Substitutions in a minibinder against Schlafen-like protein 2

The target is the B30.2/SPRY domain of Schlafen-like protein 2 from Caenorhabditis elegans.

Target sequence: MADTSPRESKLNKQDQDLHLEIDETGLACKSEVKKRWLGARGTAGLYGNGKYYYEVTITSKGLCRVGWATLGGSLNIGKGLDSFGYGGTGMKSTHKKFDDYGLPFTLNDVIGCYLDLDSRTIWWSKNGEQFPAAFSIDVKYKNSNTCLFPAVLCQNSSLSVNFGSQPF

Starting binder sequence: MLEDLVKLVELEEEDDDLMVAIFLLKDKDDVIINAILNEDGELLKITVLGDKDLKVTAEEVVEVLKKKFPEINIRMKIKKQ

All structures and outcomes described here are computed predictions, plausible but unverified by measurement.

1. Taken alone, E10→D may well bind the target about as tightly as the starting design, according to the prediction. On the binder's first strand, E10 forms a salt bridge with target K34 and a hydrogen bond to target N156. The shorter aspartate keeps only the salt bridge, which suggests that the hydrogen bond adds little. The starting design remains the incumbent, the best so far and the basis for the next step.

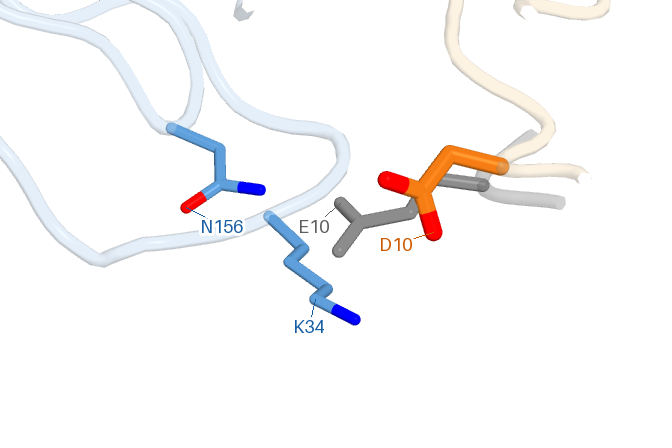
E10→D beside target K34 and N156, with the old side chain in gray, the new one in orange and the target's residues in blue. Only one of the repeated predictions is pictured each time, with dashes for its possible hydrogen bonds; the text goes by what most predictions agree on, which may be fewer bonds.

2. With L11→K, predicted binding is diminished. L11, on the first strand, only grazes target K35, and the variant cannot be placed reliably. A second positive charge near K35 may be unwelcome, but so slight a contact does not establish the cause. L11 stays.

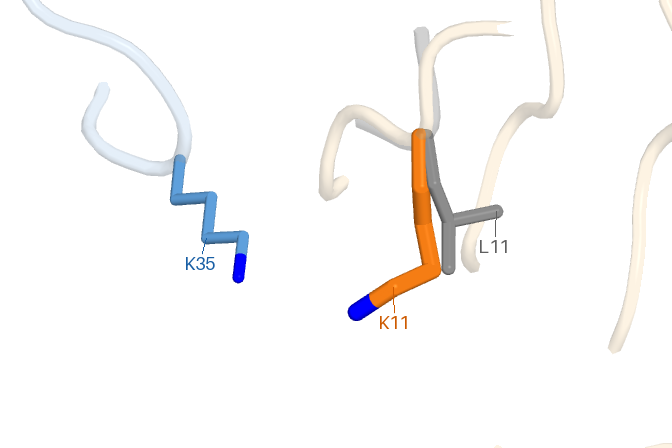
L11→K beside target K35.

3. What D15→L is expected to do to binding, relative to the incumbent, is reduce it greatly. D15, at the end of the first strand, pairs with target K79 and rests against target F98. No dependable structure emerges for the variant, but leucine cannot form the salt bridge, a likely reason for the loss. D15 is retained.

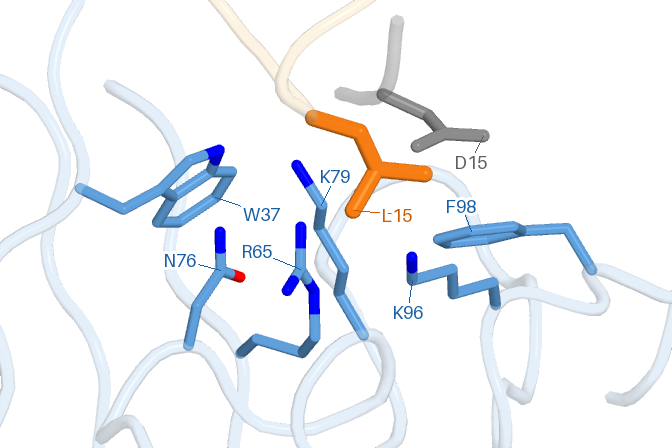
D15→L among target residues including R65, K79 and F98.

4. After E12→D/E14→Q/I22→W, the binder is predicted to show a large loss in affinity. In the incumbent's first strand, E12 hydrogen-bonds to the backbone of target K35, while E14 forms a salt bridge with target R65 and a hydrogen bond to target T89. I22, on the second strand, lies against target L63. The variant's position is uncertain, and shorter reach at 12, lost charge at 14 or bulk at 22 could each be responsible. None is kept.

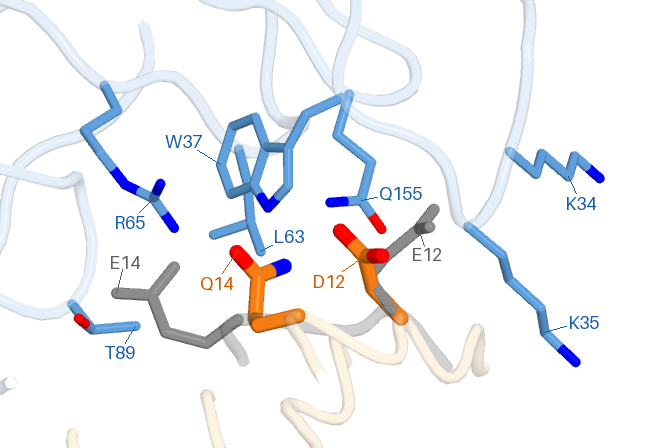
E12→D/E14→Q laid onto the incumbent's pose, near target K35, R65, T89 and Q155.

5. For E13→Q, the computed verdict is stabilizing for binding. This first-strand residue hydrogen-bonds through its backbone to target W37 and Q155. Glutamine preserves those bonds and adds packing against target K35, while binder E12 gains contact with target L63. The neutral amide may let the strand settle more closely against the target. This variant becomes the incumbent.

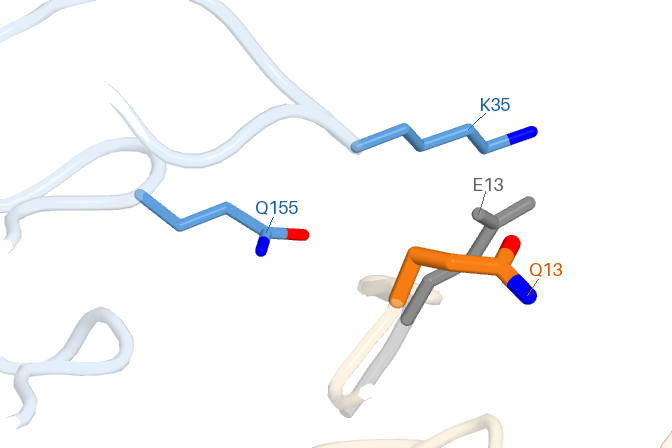
E13→Q with target K35 and Q155.

6. Benchmarked against the incumbent, V20→W/I22→L/N34→H ranks far lower for predicted binding. On the second strand, V20 and I22 both meet target L63, and V20 also meets target T89. Binder N34, on the third strand, just brushes target G88 and P104. Tryptophan may be too large for the valine's space, but the variant has no trustworthy pose and the three effects cannot be separated. The incumbent stands.

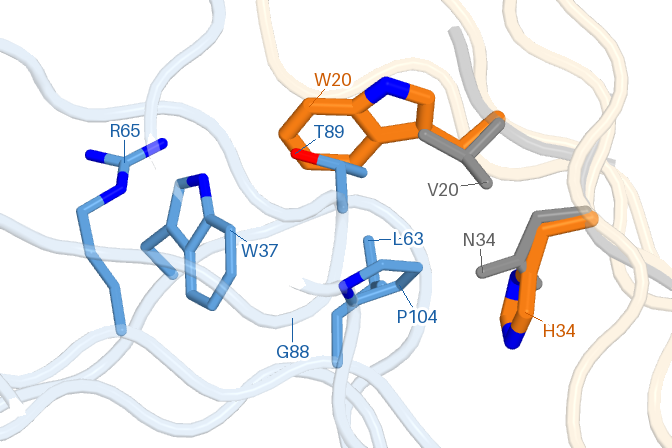
V20→W/N34→H laid onto the incumbent's pose, near target L63, G88, T89 and P104.

7. Taken alone, E14→I is predicted to bind far less tightly than the incumbent. E14 makes backbone hydrogen bonds with target W37 and R65, and its side chain engages target R65, T89 and F98. The variant's placement is unresolved, but isoleucine can offer neither a charge to R65 nor a side-chain hydrogen bond to T89, which probably accounts for the drop. E14 stays.

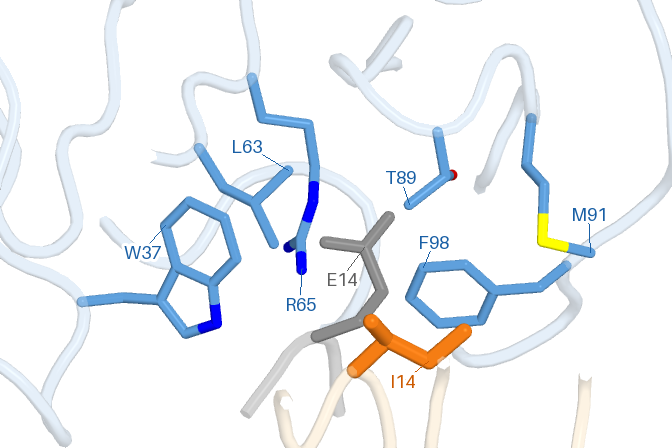
E14→I among target W37, R65, T89 and F98.

8. With L11→F, modelled binding is sharply diminished. The leucine has only its marginal contact with target K35, and no reliable complex is obtained with the larger aromatic ring. The contacts do not explain why both lysine and phenylalanine fare worse here. Leucine is retained.

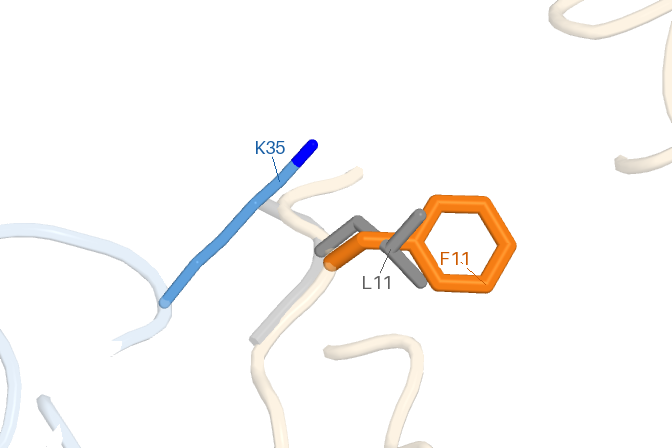
L11→F beside target K35.

9. The expected effect of E14→R/D29→Y is to reduce binding greatly. Arginine puts a positive charge where E14 pairs with target R65. D29, in a binder loop, has a backbone hydrogen bond to target K61, which tyrosine could in principle keep. Charge reversal is therefore the likelier cause, although it is not isolated and the variant cannot be positioned with confidence. Both substitutions are dropped.

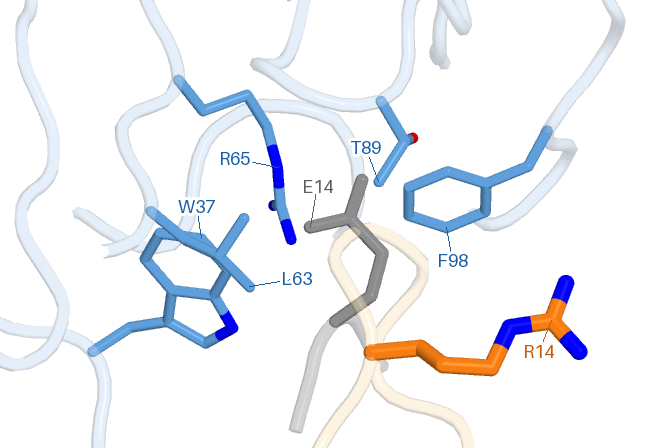
E14→R among target W37, R65, T89 and F98.

10. After N34→Q, the binder is predicted to show a large gain in affinity over the incumbent. Where asparagine hardly reaches the target from the third strand, glutamine hydrogen-bonds to the backbone of target G88 and lies against target T89. One extra methylene seems to bring the same amide within range. Elsewhere, binder E10 regains its salt bridge with target K34 and binder I22 meets target G62, while binder V20 and I36 lose contact with target T89 and M91, respectively. Q34 is carried forward.

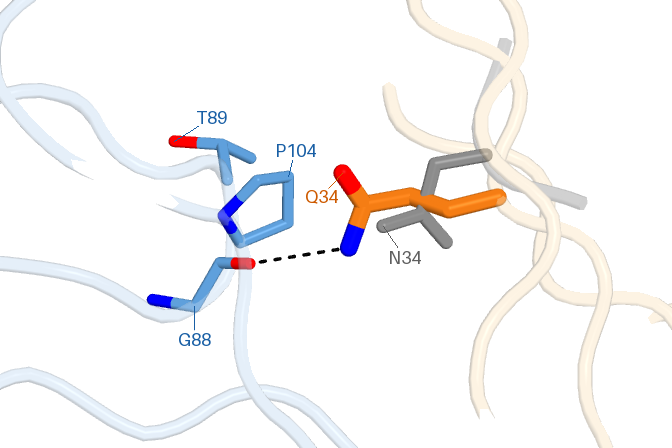
N34→Q with target G88, T89 and P104.

11. For E12→H/Q13→H, the computed verdict is destabilizing for binding. H12 trades the glutamate's hydrogen bonds to target K35 and N156 for one to the backbone of target Q155, while H13 retains the contacts of Q13. Binder E10 loses its salt bridge with target K34, and binder I22 leaves target L63. These losses may outweigh new packing by binder L11, E14 and V20, though neither histidine can be blamed alone. The incumbent is unchanged.

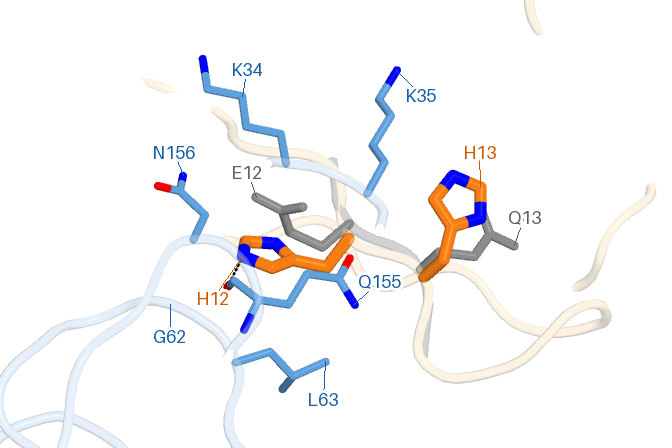
E12→H/Q13→H near target K34, K35, L63, Q155 and N156.

12. Benchmarked against the incumbent, E14→K/T47→V ranks far lower for predicted binding. T47, on the fourth strand, rests on target P104, and the variant yields no credible pose to show what valine does there. Lysine at 14 would face the like charge of target R65. Every variant lacking E14 has fared far worse, which points to the lost carboxylate. Neither substitution is kept.

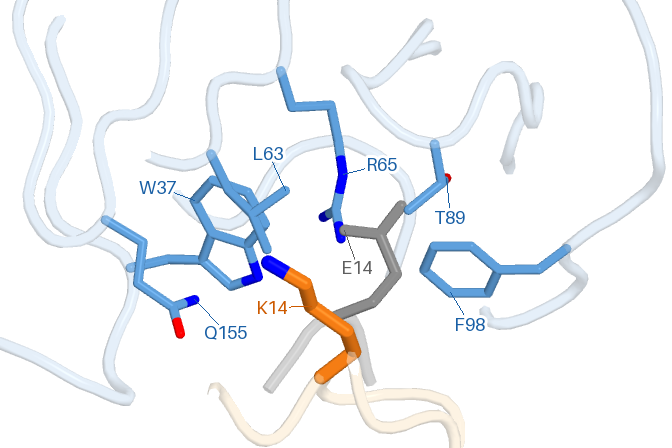
E14→K laid onto the incumbent's pose, near target W37, R65, T89 and F98.

13. Taken as a pair, D40→K/T47→N may well bind more tightly than the incumbent, according to the prediction. N47 keeps the contact with target P104 and adds a hydrogen bond to the backbone of target T89. Binder V20 and I36 recover their packing with target T89 and M91, while binder E14 stops packing against T89. Loop position 40 has no consistent target contact with either residue, so N47 offers the more visible explanation, but an effect of overall charge is possible. Both are carried forward.

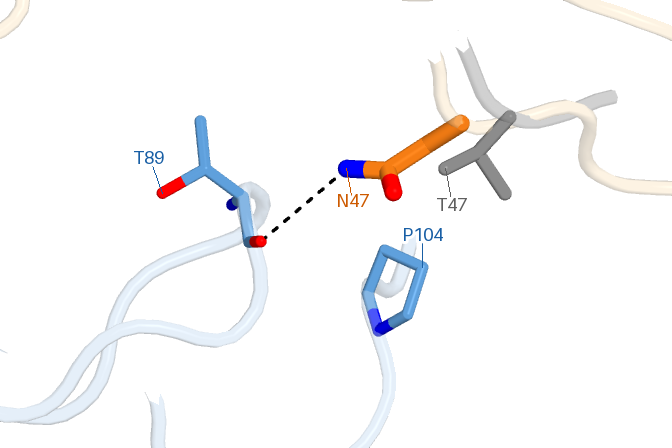
T47→N with target T89 and P104.

14. With E10→W/E12→L/N47→Y, predicted binding is enhanced. E10 by now only skims target K34 and N156, whereas tryptophan spreads across target K34, K61 and G62. L12 gives up the glutamate's hydrogen bonds and sits against target K34, G62 and L63, and binder L11 closes onto target K35. Y47 keeps contact with target P104 but loses the bond to target T89. Added nonpolar packing plausibly outweighs the lost hydrogen bonds, and the triple variant becomes the incumbent.

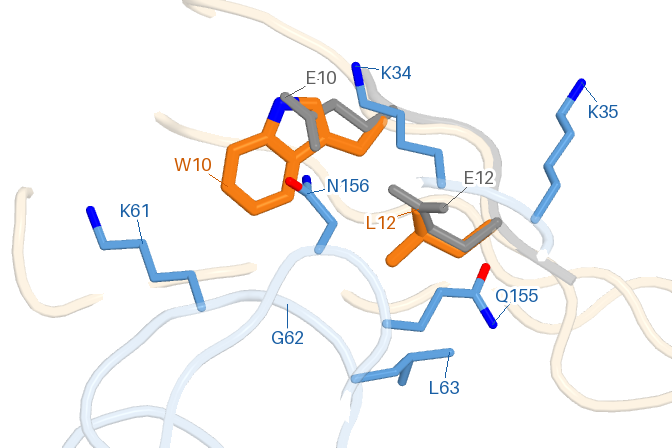
E10→W/E12→L near target K34, K35, K61, G62 and L63.

15. What the reversion L12→E is expected to do to binding is reduce it. Glutamate restores hydrogen bonds to the backbone of target K35 and to target N156. However, binder W10 loses its packing with target K34 and G62, and binder L11 loses its packing with target K35. This step isolates position 12: leucine is favored in this background, perhaps because it helps seat its neighbors. L12 stays.

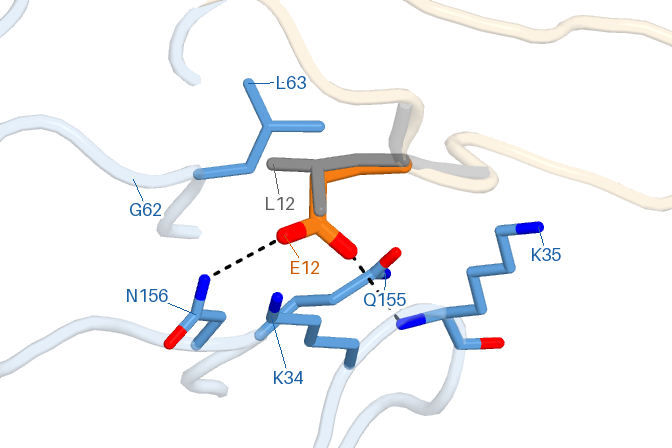
L12→E near target K34, K35, L63, Q155 and N156.

The best design is that of step 14, which ranks far above the start for predicted binding and has a confidently modelled interface. Relative to the start, it carries E10→W/E12→L/E13→Q/N34→Q/D40→K/T47→Y.

Final binder sequence: MLEDLVKLVWLLQEDDDLMVAIFLLKDKDDVIIQAILNEKGELLKIYVLGDKDLKVTAEEVVEVLKKKFPEINIRMKIKKQ

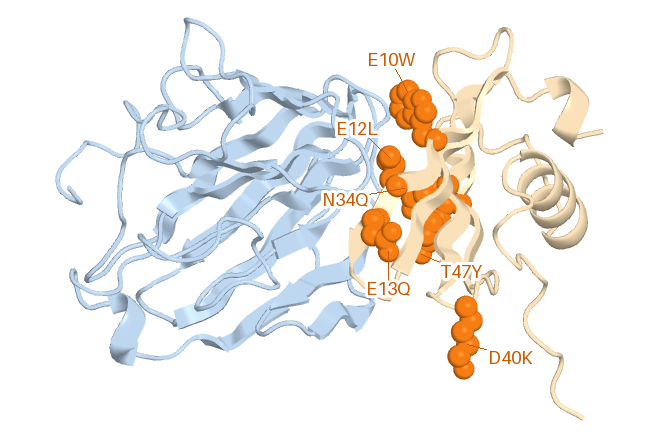
The whole final complex, with the target in pale blue, the binder in pale orange and the side chains that differ from the start as orange spheres.

Against this target, the predictions favor a first strand that is acidic at one end and nonpolar at the other. Binder E14 pairs with target R65, and binder D15 and the adjoining loop residue D16 pair with target K79. Leucine is preferred at 11 and 12, beside a W10 that covers target K34, K61 and G62 but is never tested alone. Between these groups, neutral glutamine at 13 does better than glutamate.

Across the rest of the sheet, the predictions favor glutamine at binder position 34, long enough to reach the backbone of target G88. Aliphatic side chains at binder positions 18, 20, 22, 24, 32, 36 and 49 cover the surface around target K61, L63, T89, M91 and T106, and binder K45 pairs with target D100. Position 47 accommodates asparagine or tyrosine against target P104. The changes to avoid are removing the acid at 14 or 15, putting lysine or phenylalanine at 11, and returning glutamate to 12 beside W10. Tryptophan at 20 or 22 and histidine at 12 or 13 also warrant caution, though that evidence comes only from combined substitutions.